The starting design is a 92-residue minibinder that sits with its fourth strand paired, backbone to backbone, with a strand of the target, Mutator protein. All structures here, and every verdict on whether binding rises, falls or holds, come from computation rather than measurement.

Target sequence: MAQNGIVLVVSVSIFKDGEVLMIKENKPSAMNKWNFPSGRIESGEDILYAARREVKEETGFDVELTTTTGIYNFISSAGNQVVLFHFTGEVTGGSLDIKEDEIIDCKWVNMSDLVNFDNEELRDAGVIKQIGNSLVNKSFYSVNIFNQQLGK

Starting design: SDLLELLERVEEKIREFLRNRVLEPKEIRAGDYEAVLKPVDPNKNMLIVRPRDRSNERAIMFRAGEEKERVYDFGPYRLRIKGGEARVERIN

Modelled complex:
């Protein structure tokens, strides 16, 4: 049997006043690592909806997804192949409220601080910095490339 | 500064929670800053620190009875939480 499935993940850079929201996880496999709000796409779930859901669950914020910086295909620090769909978003409602036990810190970070994180502080630093570079360079594409055809 | 004054008062309330498991939410203000402590259960508390206009707020979670030190930086200040103790210090 195969234990090597590809993990599908959504990730969102949430902007407010020119800063981006970062969350810090503290779990056995990722002790004290900063990341963007992110999580697995669930079975039967629309991709854009999954992105908004993960933001709400992890941060308490409602967001409007504005762009995508693209798709990132990598081997995570946990050893899984991950295909990550990254979006940018703006806060449209809600308030900061950490609900998940493994999230211990949540803060707004300016763009210069984002690109200058020490690699040891980041979960999958290569990918986070690649995303950070895309944000700085404004490598933004329309979210309309994601068609909502999952089911009727 | 207003942020240091806020954090020093927060420090006292964190110690109350760590030692006495106080479950009352706390709200603290100092100048243009405010903090909210929201106990989740007897072992877990959430601290929100924010400007009064709620821009660029920060939230952290900490637990009572935890032996490992948790360290959180708030601008030029550092909050350390371990066991029954909490303290605020200036970074460098």
């Amino acid at each position: 049997m195969a234990q090597n499935g590809i993990v599908l993940v959504v990730s969102v850079s949430i902007f407010k006043d020119g800063e981006v929201l970062m969350i810090k996880e503290n779990k056995p496999s990722a002790m004290n690592k900063w990341n963007f709000p992110s999580g697995r796409i669930e079975s039967g779930e629309d991709i854009l909806y999954a992105a908004r859901r993960e933001v709400k669950e992890e941060t308490g914020f409602d967001v409007e997804l504005t762009t995508t910086t693209g798709i990132y295909n990598f081997i995570s620090s946990a050893g899984n192949q991950v295909v990550l769909f990254h979006f940018t978003g703006e806060v449209t409602g809600g308030s900061l409220d950490i609900k998940e036990d493994e999230i211990i810190d949540c803060k707004w970070v300016n763009m210069s601080d984002l690109v200058n994180f020490d690699n040891e502080e980041l979960r999958d630093a290569g990918v986070i910095k690649q995303i950070g570079n895309s944000l700085v360079n404004k490598s933004f594409y329309s979210v309309n490339i994601f068609n909502q055809q999952l089911g009727k | 500064s207003d942020l240091l004054e806020l954090l020093e008062r927060v420090e006292e309330k964190i110690r109350e929670f760590l030692r006495n498991r106080v479950l009352e939410p706390k709200e603290i203000r100092a100048g243009d800053y405010e903090a909210v402590l929201k106990p989740v259960d007897p072992n877990k508390n959430m601290l929100i620190v924010r400007p009064r206009d709620r821009s660029n707020e920060r939230a952290i979670m900490f637990r009572a009875g935890e032996e490992k030190e948790r360290v959180y930086d708030f601008g030029p200040y550092r909050l350390r939480i371990k066991g029954g103790e909490a303290r605020v210090e200036r970074i460098n």

Binder Ala59 and Met61 make the pairing, hydrogen bonding to target Cys106 and Ile104 while resting against target Leu96 and Ile98. Binder Arg58 and Lys44 form salt bridges with target Asp105 and Asp101, respectively. All mutations are in the binder.

The first variant combines Asn56Glu, Arg58Gln, Ala59Asp and Arg70Lys, and the prediction is a large loss in affinity. No reliable binding pose emerges. Removing the salt bridge to target Asp105 and putting an acid against hydrophobic target Leu96 are plausible causes, though neither is isolated.

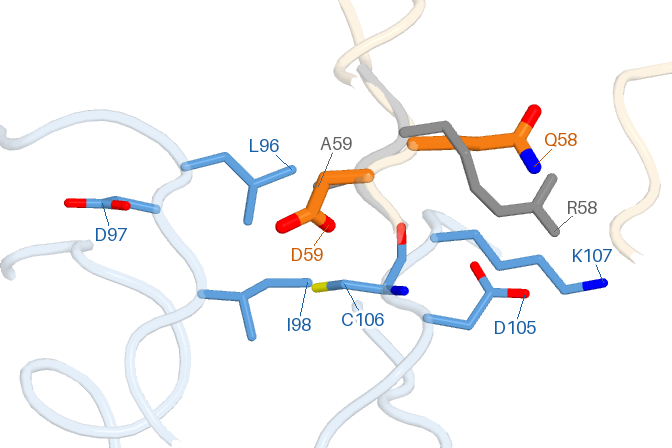
Ala59Asp and Arg58Gln are overlaid on the earlier pose near target Leu96 and Asp105, with old side chains gray, new ones orange and target residues blue. Each close-up shows one of several predicted models, with close polar atoms joined by dashes; the discussion ignores those that don't recur across predictions.

The Met61Arg variant is predicted to bind less tightly than the starting design. Methionine lies against target Ile98 and Ile104, whereas the arginine variant cannot be placed with confidence. In these surroundings, a charged group may be a poor substitute for that hydrophobic contact.

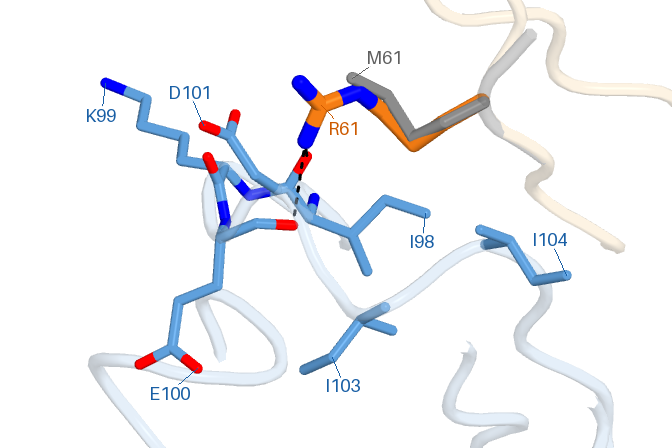
Met61Arg is shown with target Ile98, Asp101 and Ile104.

With Arg58His, Met61Arg, Lys68Glu and Tyr72Phe in place, computed binding is stronger than for the starting design. Binder His58 replaces the salt bridge to target Asp105 with a hydrogen bond and stays against target Lys107. Binder Arg61 keeps methionine's contacts, adding hydrogen bonds to the backbone of target Ile98 and Glu100 and a salt bridge to target Asp101. Binder Phe72 meets target Ile104 as well as Asp105, while position 68 still only grazes target Met31. Since Met61Arg alone does harm, its effect appears to depend on its companions. All four mutations carry forward.

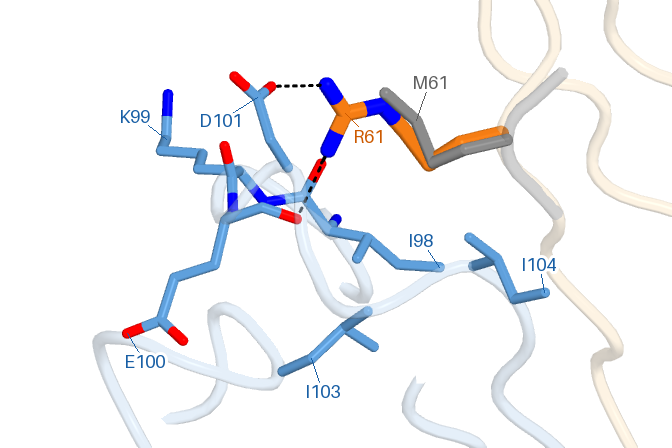
Met61Arg appears beside target Ile98, Glu100 and Asp101.

Predicted binding strength for the Ile48His variant is far lower than for the best design so far. The isoleucine only brushes target Leu96, so its contacts do not explain why the pose becomes uncertain. It may support the binder's own fold.

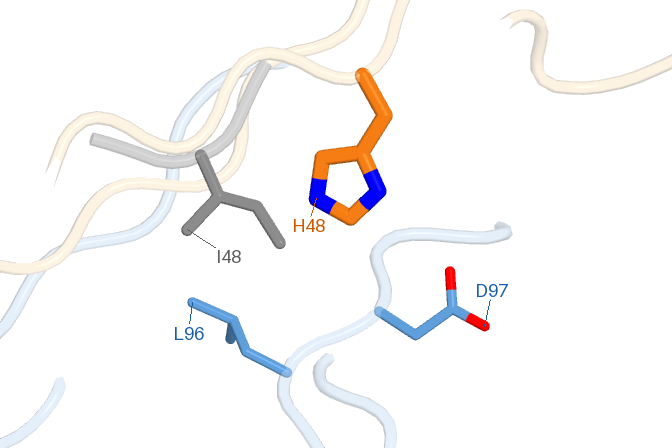
Ile48His is overlaid on the earlier pose near target Leu96 and Asp97.

For His58Ser, the expected result is a large loss in affinity. Histidine hydrogen bonds to target Asp105 and leans on Lys107; with serine, no dependable pose is found. Serine is probably too short to do both jobs.

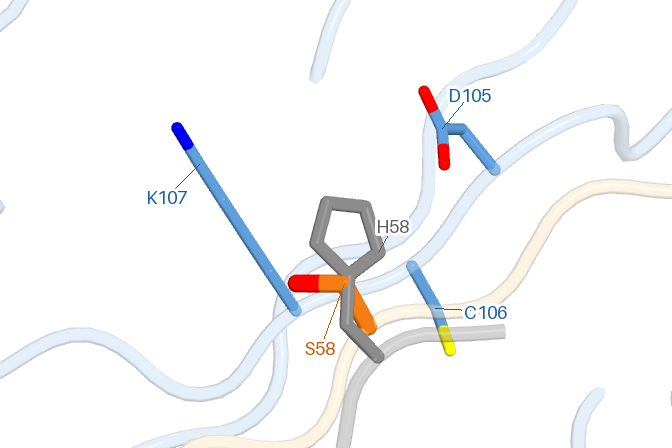
His58Ser is shown with target Asp105, Cys106 and Lys107.

The variant carrying His58Phe, Arg61Ala, Arg63Leu and Asp73Pro is modelled to bind far less tightly than the best design so far. Its placement is unresolved. Binder positions 58 and 61 lose their hydrogen-bonding side chains, and proline may distort the fifth strand, but these effects cannot be separated.

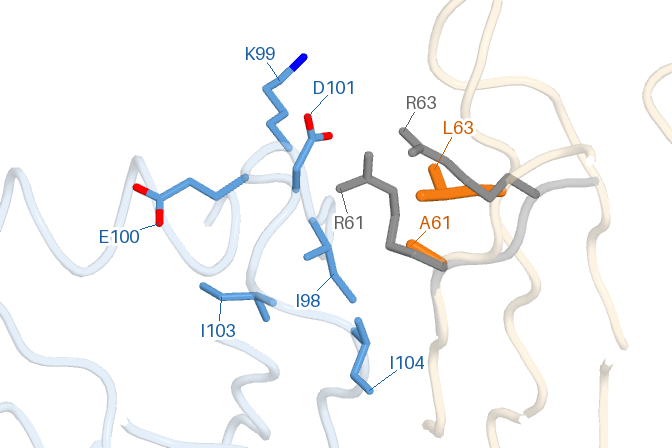
Arg61Ala and Arg63Leu are overlaid on the earlier pose near target Ile98, Glu100 and Asp101.

With His58Arg, Arg61Gln, Arg70Pro and Phe72Asp in place, predicted binding is far weaker than for the best design so far. There is no trustworthy pose to inspect. An acid replaces the ring that lay against target Ile104 and Asp105, possibly repelling the latter, and proline enters a binder strand. No single mutation can be blamed.

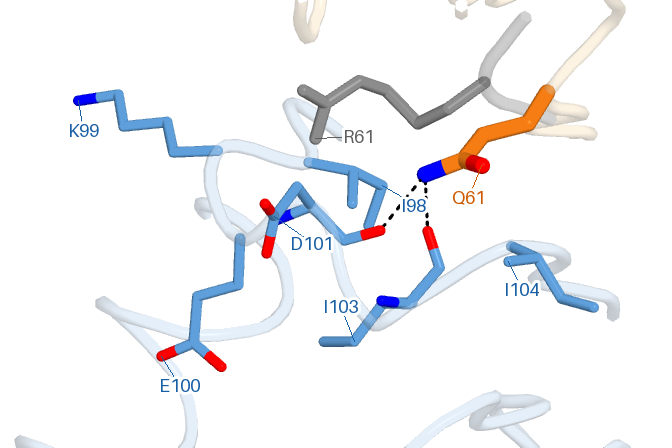
Arg61Gln is shown with target Ile98, Glu100 and Ile103.

Computed binding strength for the variant with Arg54Glu, His58Trp, Arg61Tyr and Phe72Leu is far lower than for the best design so far. It finds no clear position on the target. Bulky rings at binder positions 58 and 61 may fit poorly where histidine and arginine made hydrogen bonds, although the other mutations could contribute.

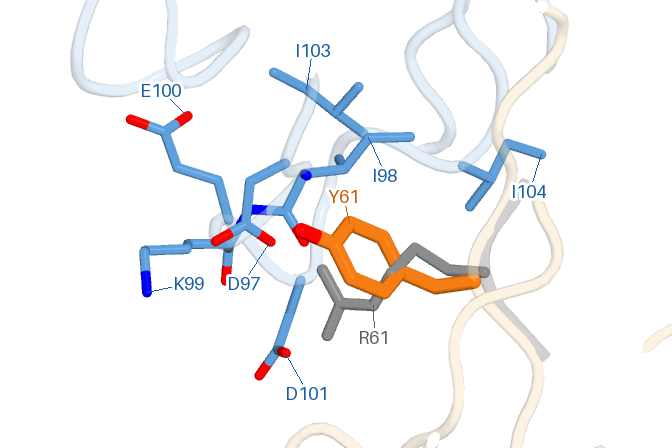
Arg61Tyr is overlaid on the earlier pose near target Ile98, Asp101 and Ile104.

The prediction for Glu57Gln is a large loss in affinity. The glutamate rests against target Leu96, and the variant's pose is uncertain. Glutamine is similar in size, so that contact explains little; the lost negative charge near target Lys16 may matter more.

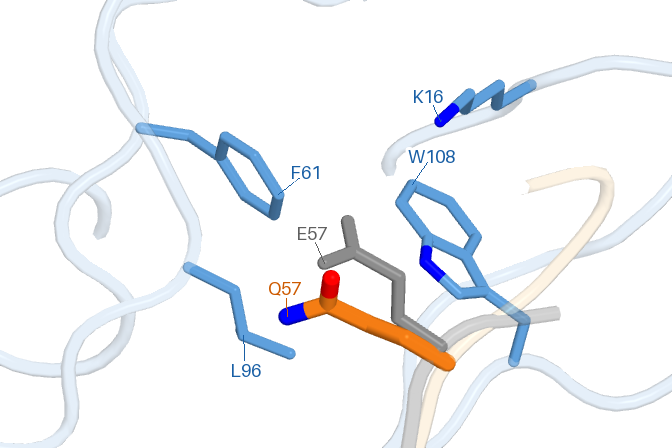
Glu57Gln is overlaid on the earlier pose near target Lys16, Leu96 and Trp108.

The His58Trp variant is expected to bind far less tightly than the best design so far. It cannot be reliably positioned. Tryptophan can donate a hydrogen bond, but its larger ring probably cannot reproduce histidine's fit against target Asp105 and Lys107.

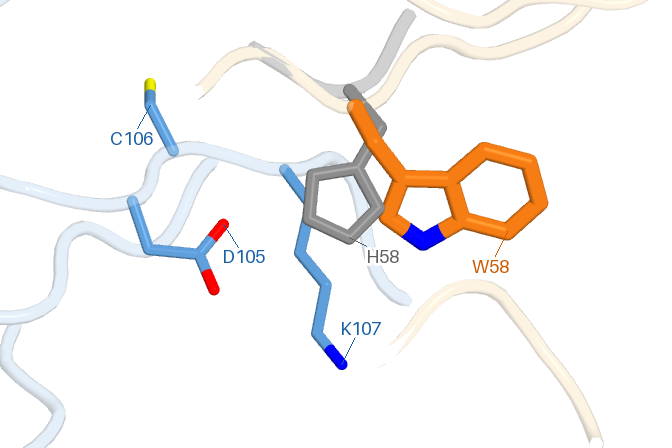
His58Trp is overlaid on the earlier pose near target Asp105 and Lys107.

With Arg61Asp in place, modelled binding is far weaker than for the best design so far. No convincing pose remains. Arginine reaches the target loop's backbone and pairs with its Asp101, whereas a short acid would likely fall short and be repelled by target Glu100 and Asp101.

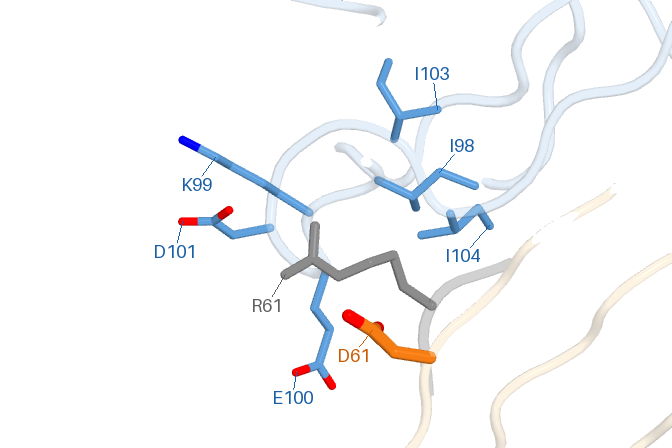
Arg61Asp is shown with target Ile98, Glu100 and Asp101.

Predicted binding strength for the Arg54Tyr variant is far lower than for the best design so far. This binder loop arginine makes only glancing contact with target Lys16, so the contacts do not account for the drop or the variant's ill-defined pose.

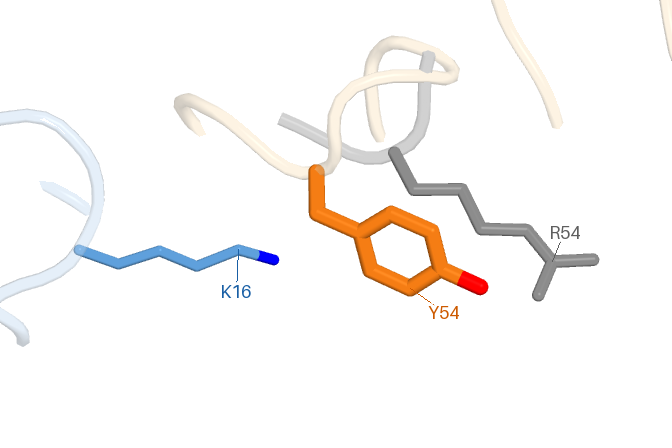
Arg54Tyr appears beside target Lys16.

For His58Leu, the computed result is a large loss in affinity. Leucine cannot replace histidine's side-chain hydrogen bond to target Asp105, and the pose is again unsettled. Together with serine and tryptophan, this suggests that both polarity and size matter here.

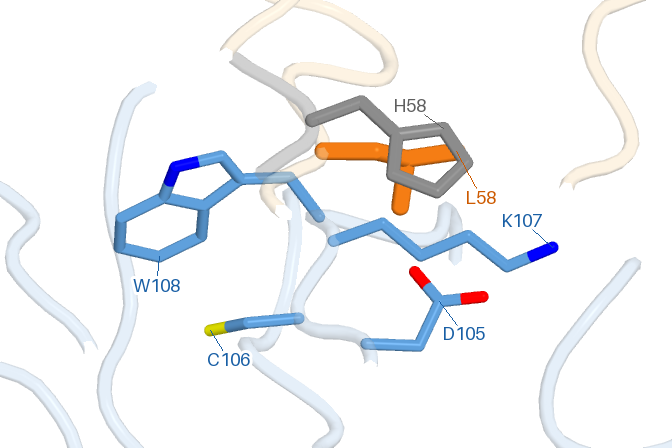
His58Leu is overlaid on the earlier pose near target Asp105 and Lys107.

The Arg61Gln variant is predicted to bind more tightly than the best design so far. Glutamine gives up the salt bridge to target Asp101 and hydrogen bonds to the backbone of target Glu100 and Ile103, where arginine engaged Ile98 and Glu100. The strand pairing and packing against target Ile98 remain. An amide can both donate and accept hydrogen bonds, which may suit this loop better than a charge does. The mutation carries forward, and the earlier combination containing it probably suffered from its other changes.

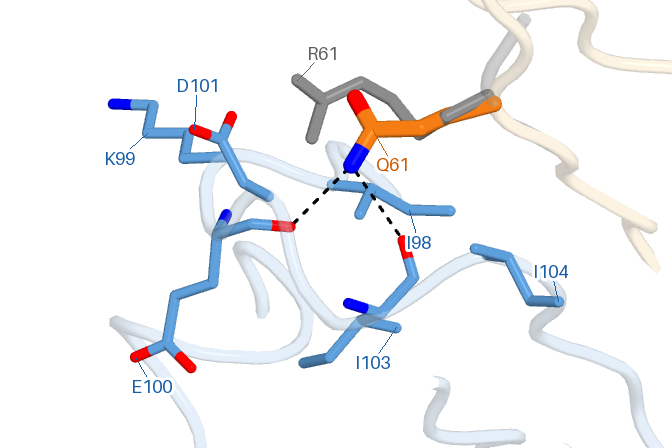
Arg61Gln appears with target Ile98, Glu100, Ile103 and Ile104.

With Asn56His in place, expected binding is about the same as for the best design so far. Asparagine skims target Glu19 and Trp108; histidine lies against both and target Asp17, and hydrogen bonds to the backbone of target Lys16. The added contacts bring no evident benefit, so binder Asn56 stays.

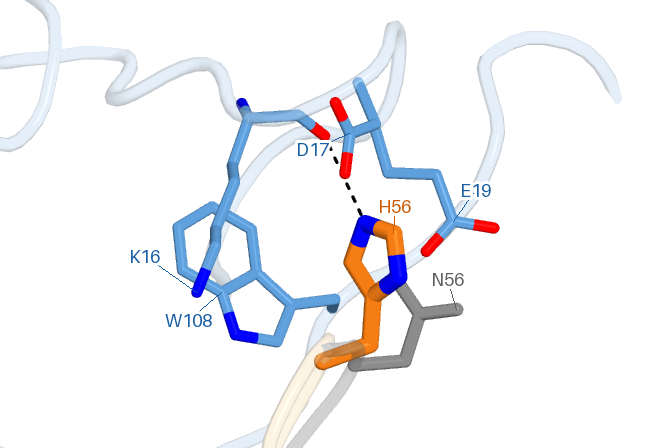
Asn56His is shown with target Lys16, Asp17, Glu19 and Trp108.

Modelled binding strength for the Ser55Gly variant is higher than for the best design so far. Serine lightly touches target Lys16 and Asp17, and glycine makes no lasting contact. Neighbouring binder Asn56, however, now settles against target Lys16 and hydrogen bonds to its backbone and to target Glu19. Glycine's backbone freedom probably lets the loop adjust, and the mutation is kept.

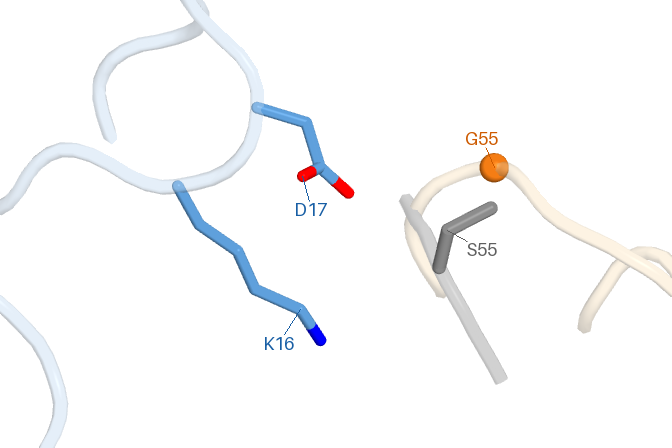
Ser55Gly appears beside target Lys16 and Asp17.

The best design overall carries Ser55Gly, Arg58His, Met61Gln, Lys68Glu and Tyr72Phe. It is predicted to bind far better than the starting design, with a confidently modelled interface.

Final design: SDLLELLERVEEKIREFLRNRVLEPKEIRAGDYEAVLKPVDPNKNMLIVRPRDRGNEHAIQFRAGEEEERVFDFGPYRLRIKGGEARVERIN

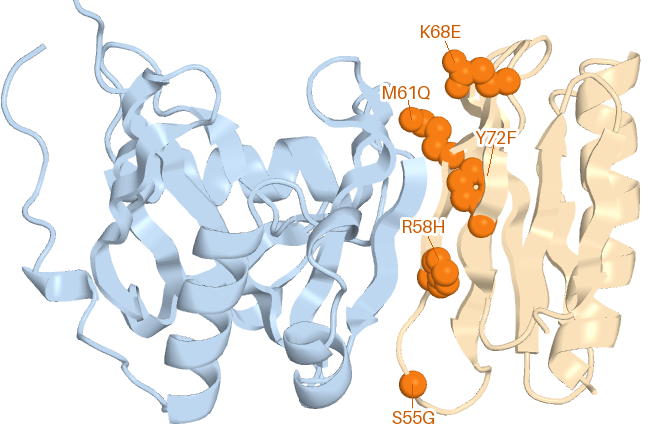
The final complex is shown with the target pale blue, the binder pale orange and side chains that differ from the start as orange spheres.

Against this target, the predictions favor a binder strand whose positions 59 and 61 pair with target Cys106 and Ile104. They favor histidine at binder position 58 for target Asp105 and Lys107, and glutamine at 61 for the backbone of target Glu100 and Ile103. Nonpolar binder Met46, Ala59 and Phe72 cover target Leu96, Ile98 and Ile104, while binder Lys44 and Glu57 supply opposite charges to target Asp101 and Lys16. Glycine at binder position 55 appears to help Asn56 engage.

In the binder, the predictions disfavor very small, bulky or purely hydrophobic replacements at 58, a short acid at 61 and loss of the charge at 57. Strand prolines and acids at 59 or 72 are suspect, though seen only in combinations. Ile48 and Arg54 are best retained, even though they scarcely meet the target.